The starting design is a 93-residue helical minibinder set against an ester cyclase from Alphaproteobacteria, possibly one domain of a larger protein. All structures and outcomes here are model predictions, and none comes from an experiment.

Target sequence: MTITENKKTLAAVLDNIWSKGDVASVDRYVHPTYTIFHDPGDPFDGQTLDLDGYKHRLITSRHPFPDQAFTVVDMIGEGDKVATSWTWQATHMADFPGFPASKKPVKMSGLTIYSFKDGKVCGHWQMVNRLGVYQQLQANAEHLQPGK

Starting design: SDLRERARERLREALRRARRLLREAVESGEISESDADRFLRRMRRFLRSNGYDDFEDGPDGGDDDSFKAAYLLYIFVTLFAEYIELITEERRR

Here is the predicted structure of the unmutated complex.
């Protein structure tokens, strides 16, 4: 697969699967063996998922943030890898542990290197500022139920 | 299934780490005992509403809600642990 083709596939992964939650399209874009090479704070960090596991992770991580959306800032490809910088925004709509649904916005950004095999994504290496998300969830909860 | 058990194992590891770090932060004065108790109560409440009892395994079966609880709690507990480490490290220099 060319770098241009891999970038198109990655854009569809970020938009159709992650931003829109289209579980049915996972089989089209995601390789049956998917390795999370690095994703600190994710329970499957350093592990390999099959398609069922990928789908369960997708559904579960989106549950508190059903309107989440990724915006690609940049994509850089070489060989079988595409690196992307992105921003993410959502509304906190379902209970997250320690934080009842606030209905307020949450934002984050990150950088992910995706690996490709047979024209499908087969893994990633990711850094995200999860502490910034935690601080936003905490601040939003304080405004929702002061003194609780 | 295997996926659910993998998530539960990671959650148990994260909870042990977070309890240790929380205890240390209370002893150092970074977090009050009442704030630590409030955090633990919120965490236990979430676990119970999802079939877990005091950080033990939840109900048996292929329940997607059980996987959801383990996955989201791991993320929360890990974020909390990182936050505690950050404020404690700044104090020690």

The binder's third helix makes most of the contacts, running from the target's His56 and Thr60, past the loops bearing Pro43 and Phe96, to Tyr134. Its first helix lies beside the target's Phe44 and Gln47, and its second meets the target's Pro97 and Gly98. Every step mutates the binder and is compared with the best design so far.

What happens with Ala7Leu, where the first helix's alanine only grazes the target's Phe44?

The variant outperforms the start in silico, and the mutation is carried forward. Leu7 rests against the target's Pro43 and Phe44, probably covering a nonpolar patch that alanine is too short to reach.

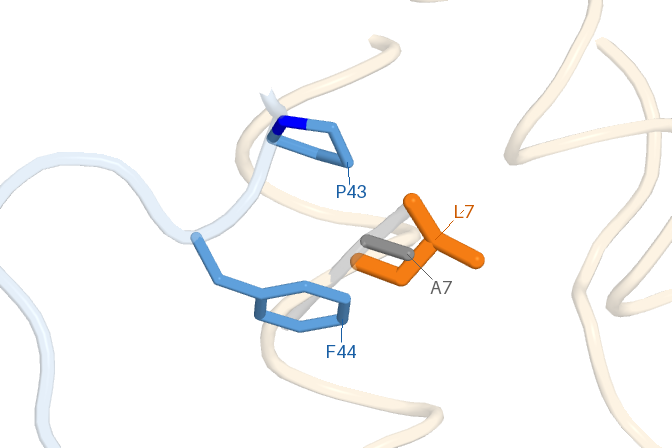
Ala7Leu beside the target's Pro43 and Phe44, with the old side chain gray, the new one orange and target residues blue. Only one of the repeated predictions is pictured each time, with dashes for its possible hydrogen bonds; some don't hold up in repeat predictions, and the text doesn't count them.

How does Phe46Thr + Leu79Met fare? Phe46, in the second helix, touches the target's Phe96 and Pro97, while Leu79, in the third, touches its Phe96, Arg130 and Tyr134.

The pair is predicted to be advantageous, and both mutations stay. Thr46 meets the target's Pro97 and Gly98, and Met79 keeps leucine's partners. The binder's Arg42 gains a backbone hydrogen bond to target Gly98, though its Glu82 loses a salt bridge to target Arg130. A smaller residue at 46 or a more flexible one at 79 may ease the fit; their effects cannot be separated.

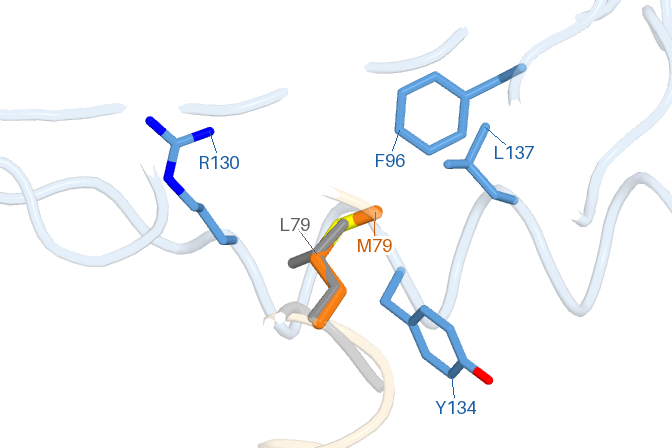
Leu79Met among the target's Phe96, Arg130, Tyr134 and Leu137.

What about Leu7Ile + Phe67Asn, with Leu7 on the target's Pro43 and Phe44, and the third helix's Phe67 against its Phe44, His56 and Thr60?

This combination underperforms in silico. On the target, Ile7 reaches only Phe44 and Asn67 only His56, and the binder's Asp64 loses its hydrogen bond to that histidine. Both mutations thin the nonpolar cover around the target's Phe44, so either could be responsible.

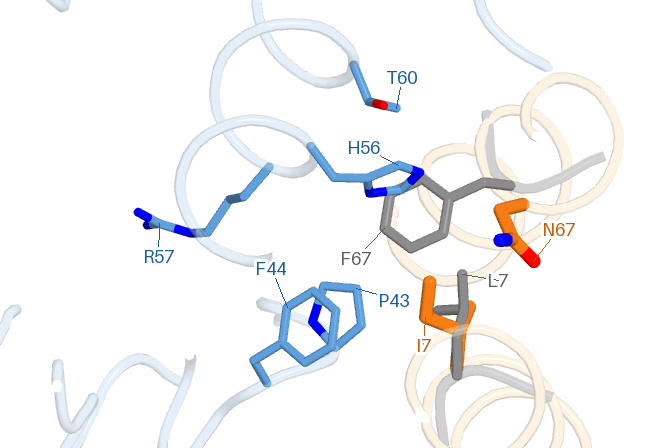
Phe67Asn + Leu7Ile with the target's Pro43, Phe44, His56, Arg57 and Thr60.

What comes of Arg10His + Ile75Gln? Arg10, in the first helix, hydrogen-bonds to the target backbone at Pro43 and Asp45, and Ile75, in the third, leans on the target's Phe96.

The step is predicted to be damaging. His10 keeps the bond to target Pro43 but trades Asp45 for Gln47, and the binder's Arg6 loses a backbone bond to target Thr48. Gln75 still touches the target's Phe96. The cost may lie in histidine's shorter reach, in placing an amide against an aromatic ring, or in both.

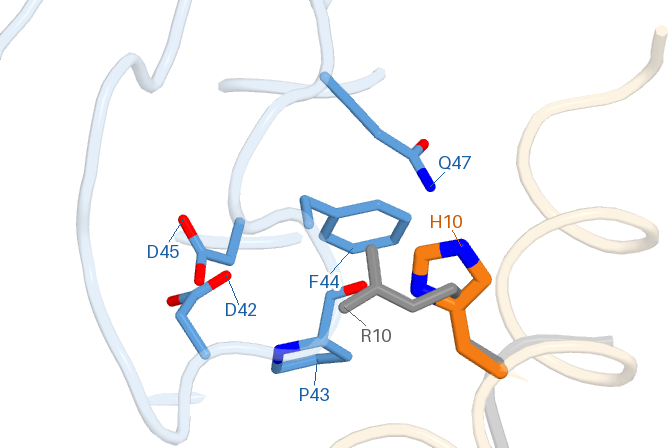
Arg10His near the target's Asp42, Pro43, Phe44, Asp45 and Gln47.

How does the design respond to Arg6His + Leu7Asn + Arg42Trp? Arg6 hydrogen-bonds to the target's Gln47 and Thr48 backbone, Leu7 covers its Pro43 and Phe44, and Arg42 hydrogen-bonds to its Gly98 backbone, Tyr134 and Gln138.

It underperforms by a wide margin in silico. The model cannot place the binder reliably, so there are no new contacts to interpret. Disturbing the first and second helices together may remove too much support, but no single mutation can be blamed.

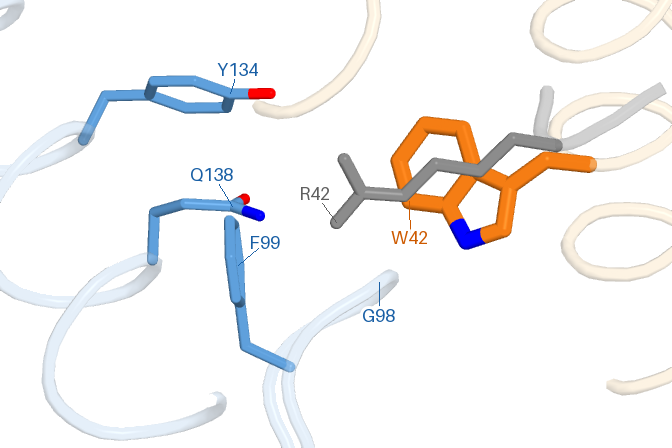
Arg42Trp, laid onto the earlier design's pose, with the target's Gly98, Phe99, Tyr134 and Gln138.

What does Tyr71Phe do, given that this third-helix tyrosine hydrogen-bonds to the target's Asp42 and nestles among its Pro43, Phe44, Arg57, Thr60 and Ser61?

It is predicted to be tolerated, with no real change, and Tyr71 stays. Phenylalanine gives up the hydrogen bond but keeps the other contacts, suggesting that the ring matters more than the hydroxyl.

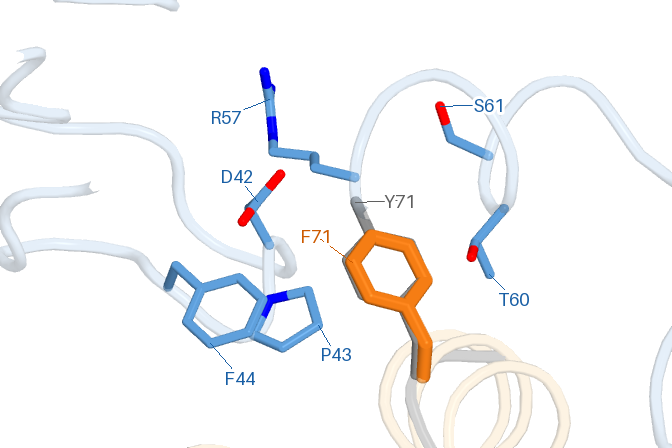
Tyr71Phe among the target's Asp42, Pro43, Phe44, Arg57, Thr60 and Ser61.

And Phe76Leu, where the third helix's phenylalanine lies across the target's Pro97, Gly98, Phe99 and Tyr134?

The prediction is that it is severely damaging. Leu76 touches the target's Phe96, Pro97 and Phe99 but leaves Gly98 and Tyr134. Being hydrophobic is apparently not enough here: the broad, flat ring seems to bridge loop and helix in a way leucine cannot.

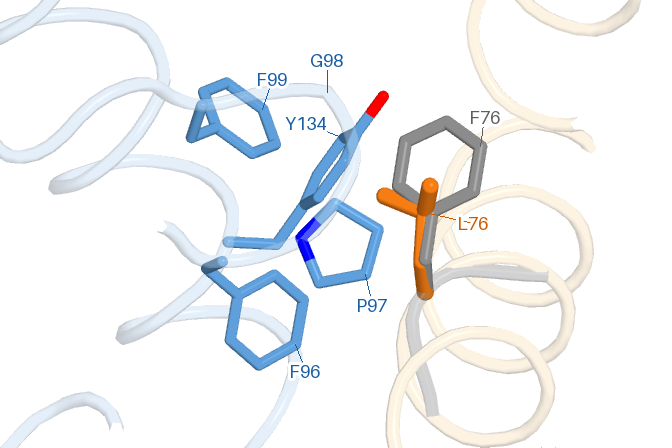
Phe76Leu with the target's Phe96, Pro97, Gly98, Phe99 and Tyr134.

Where does Ile31Leu + Arg42His + Arg91Asn lead? Ile31, in a loop, and Arg91, late in the third helix, have no lasting target contact, while Arg42 bonds to the target's Gly98, Tyr134 and Gln138.

This variant outperforms the best design so far in silico, and all three mutations are kept. His42 retains only the backbone bond to target Gly98, but now rests against Gly98 and Phe99. The binder's Phe76, Phe80 and Tyr83 gain contacts with the target's Phe96, Tyr134 and Gln135, respectively. Leu31 and Asn91 remain off the interface, making a snugger fit at His42 a plausible cause, though it is not tested alone.

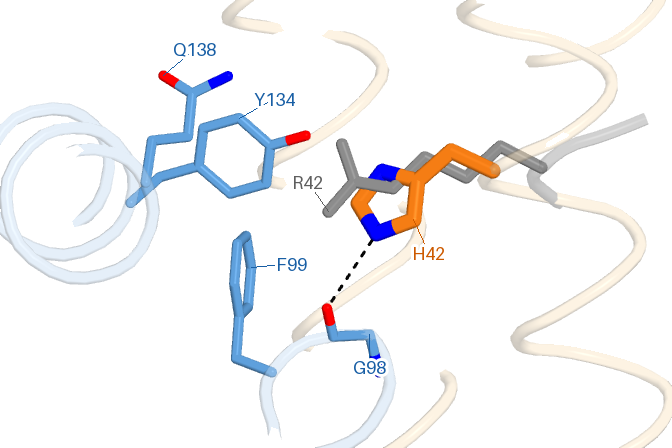
Arg42His beside the target's Gly98, Phe99, Tyr134 and Gln138.

What follows from Asn50Trp + Lys68Ala + Leu72His? Asn50, in the second helix, just brushes the target's Pro97. In the third, Lys68 touches the target's Thr60 and His63, and Leu72 sits among its Thr60, Pro64, Phe96 and Pro97.

Together they are predicted to be damaging. Trp50 spreads over the target's Asp95, Phe96 and Pro97, while Ala68 scarcely reaches Thr60. His72 keeps leucine's neighbors and bonds to the target's Thr60 backbone, but the binder's His42 loses its bond to target Gly98. A polar ring in a largely nonpolar pocket is one suspect, and the shortened side chain at 68 is another.

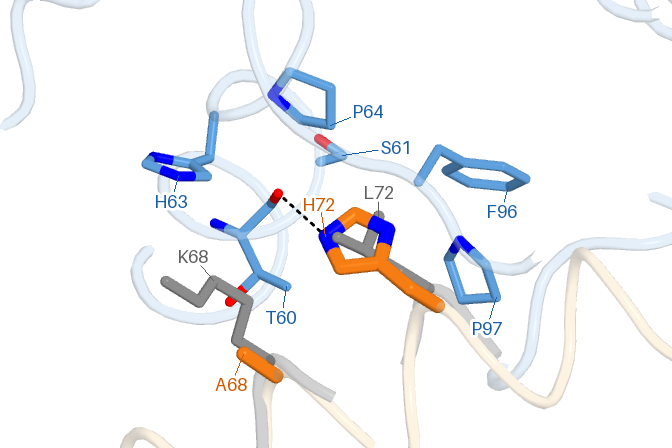
Leu72His + Lys68Ala with the target's Thr60, Ser61, His63, Pro64, Phe96 and Pro97.

What of Asn50Trp + Lys68Ala + Ala69Lys, which changes the same asparagine and lysine along with a third-helix alanine that has no regular target partner?

This set is predicted to be tolerated, leaving the design about level, and is not adopted. Trp50 again covers the target's Asp95, Phe96 and Pro97, Ala68 touches Thr60, and Lys69 finds no partner. Unless gains and losses cancel, neither position 50 nor 68 is decisive, which points to Leu72His in the previous step.

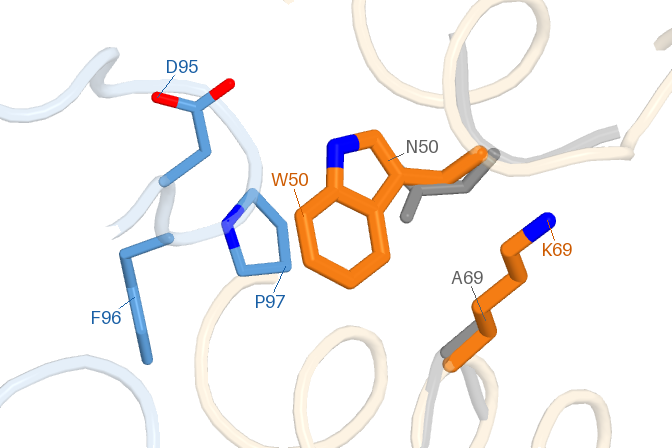
Asn50Trp + Ala69Lys with the target's Asp95, Phe96 and Pro97.

What does Leu72His do alone, in the pocket formed by the target's Thr60, Pro64, Phe96 and Pro97?

It underperforms in silico. His72 bonds to the target's Thr60 backbone and adds contact with Ser61, yet farther along the helix the binder's Phe76, Phe80 and Tyr83 lose the target's Phe96, Tyr134 and Gln135. The new bond probably fails to repay the burial of a polar ring, whose different shape may also nudge the helix.

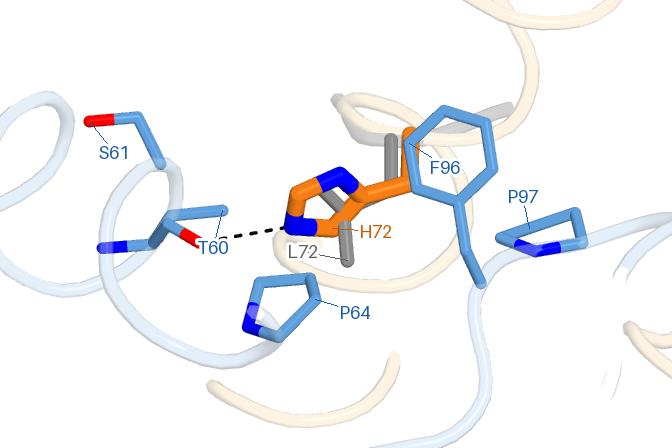
Leu72His among the target's Thr60, Ser61, Pro64, Phe96 and Pro97.

How does Asn50Ser turn out, at a position that only skims the target's Pro97?

The outcome is essentially unchanged: serine is predicted to be tolerated, and asparagine stays. Ser50 is just as distant, and the binder's Phe67 loses touch with target Thr60 at no evident cost. Position 50 appears to be peripheral.

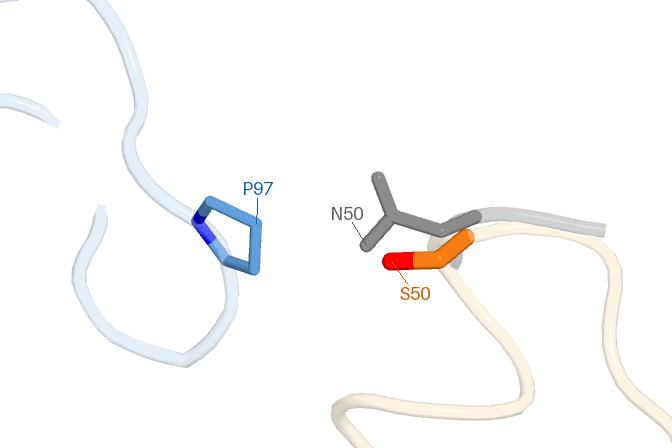
Asn50Ser near the target's Pro97.

What is the effect of Arg4Lys + Leu73Phe + Tyr74His? The first helix's Arg4 grazes the target's His56. In the third, Leu73 touches the target's Pro97, and Tyr74 lies along its Gly41, Asp42 and Pro43.

The variant underperforms the best design so far in silico. Lys4 has no stable contact, and Phe73 still meets target Pro97. His74 bonds to the target's Gly41 backbone and stays on Pro43 but leaves Asp42. The smaller ring may cover this loop less well, although the other mutations could contribute.

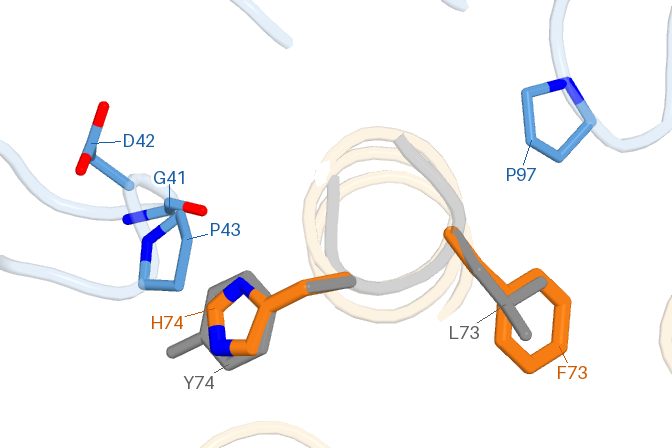
Tyr74His + Leu73Phe with the target's Gly41, Asp42, Pro43 and Pro97.

How about Leu72Tyr + Phe76Leu + Phe80Leu? Along the third helix, Leu72 fills the pocket by the target's Pro64, Phe76 spans its Phe96 to Phe99 loop and Tyr134, and Phe80 also touches that tyrosine.

The combination is predicted to be highly damaging. Tyr72 bonds to the target's Thr60 backbone, Leu76 retains only Pro97 and Tyr134, and Leu80 loses contact. The binder's His42 also comes away from the target's Gly98 and Phe99. Phe76Leu is very costly alone in an earlier design and could explain much of this, leaving the other mutations' share uncertain.

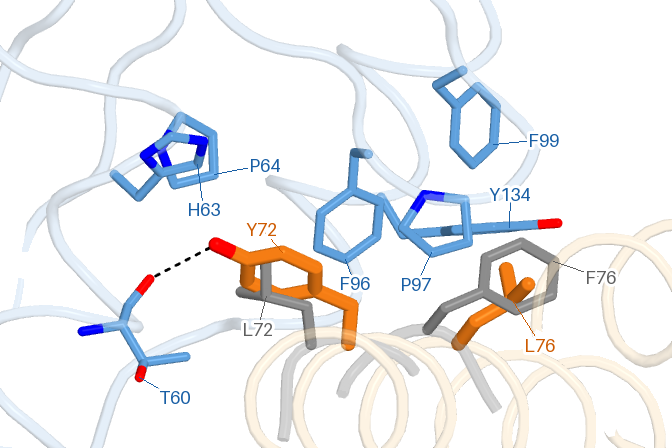
Leu72Tyr + Phe76Leu with the target's Thr60, His63, Pro64, Phe96, Pro97, Phe99 and Tyr134.

What happens under Leu72His + Leu86Glu, which changes the same pocket leucine and another, late in the third helix, that touches the target's Leu131?

In silico, the pair underperforms. His72 again bonds to the target's Thr60 backbone, and Glu86 stays against Leu131. The binder's Phe76, Phe80 and Tyr83 lose the same contacts as with Leu72His alone, so histidine likely suffices to explain the result.

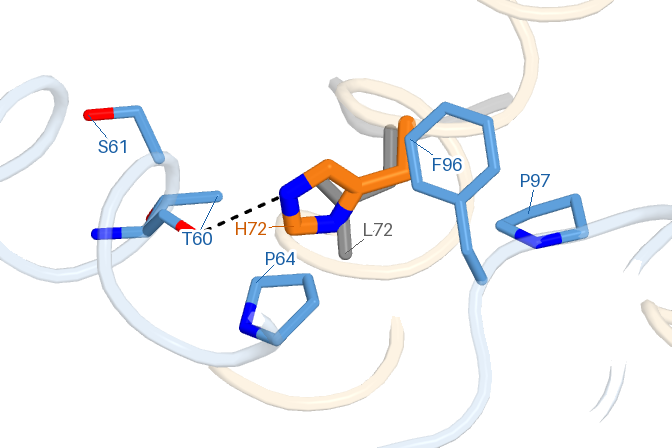
Leu72His beside the target's Thr60, Ser61, Pro64, Phe96 and Pro97.

What results from Arg6Asp + Arg41Asn + Leu73Ser? Arg6 bonds to the target's Gln47 and Thr48, the second helix's Arg41 has no consistent partner, and Leu73 rests on the target's Pro97.

The design underperforms sharply in silico. Asp6 and Asn41 make no lasting contact, and Ser73 hardly reaches target Pro97. The binder's Arg10 also loses its bond to target Asp45. Aspartate is short, cannot donate arginine's hydrogen bonds and may be repelled by this acidic loop, but lost nonpolar contact at 73 could matter too.

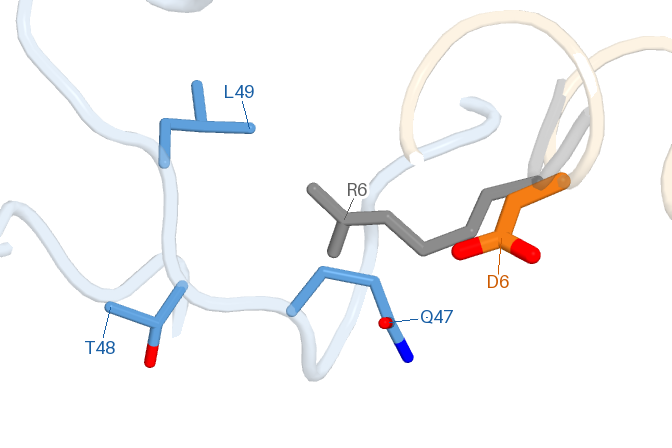
Arg6Asp near the target's Gln47, Thr48 and Leu49.

The best design overall carries Ala7Leu + Ile31Leu + Arg42His + Phe46Thr + Leu79Met + Arg91Asn. It greatly outperforms the start in silico, and its interface is predicted with confidence.

Final design: SDLRERLRERLREALRRARRLLREAVESGELSESDADRFLRHMRRTLRSNGYDDFEDGPDGGDDDSFKAAYLLYIFVTMFAEYIELITEENRR

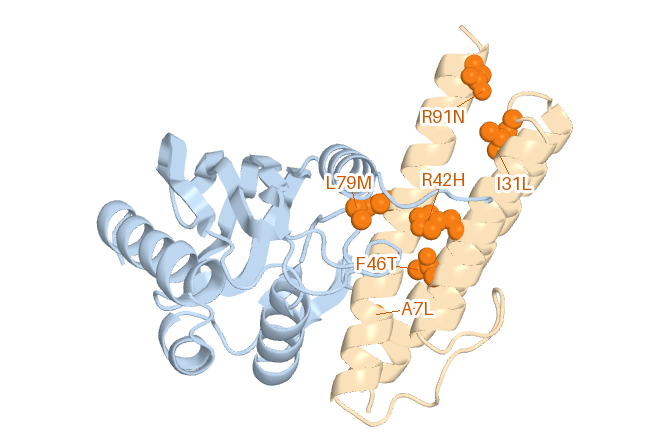
The whole final complex, with the target pale blue, the binder pale orange and side chains that differ from the start as orange spheres.

So what does this target want from a binder?

The predictions favor a mostly nonpolar helix face with well-matched shapes. Single mutations give the clearest evidence: phenylalanine at binder position 76 across the target's Phe96 to Phe99 loop and Tyr134, leucine at 72 beside its Pro64, and leucine at 7 on its Pro43 and Phe44. At 71, either tyrosine or phenylalanine serves.

Combined mutations lend weaker support to phenylalanine at 67, nonpolar residues at 73 and 75, tyrosine at 74, and arginines at 6 and 10 to donate hydrogen bonds along the target's Pro43 to Thr48 stretch. The binder's His42, Thr46 and Met79 each arrive in a favorable group, while position 50 looks permissive. The predictions argue against shrinking the ring at 76, putting histidine at 72 even though it adds a hydrogen bond, and stripping contacts from several helices at once.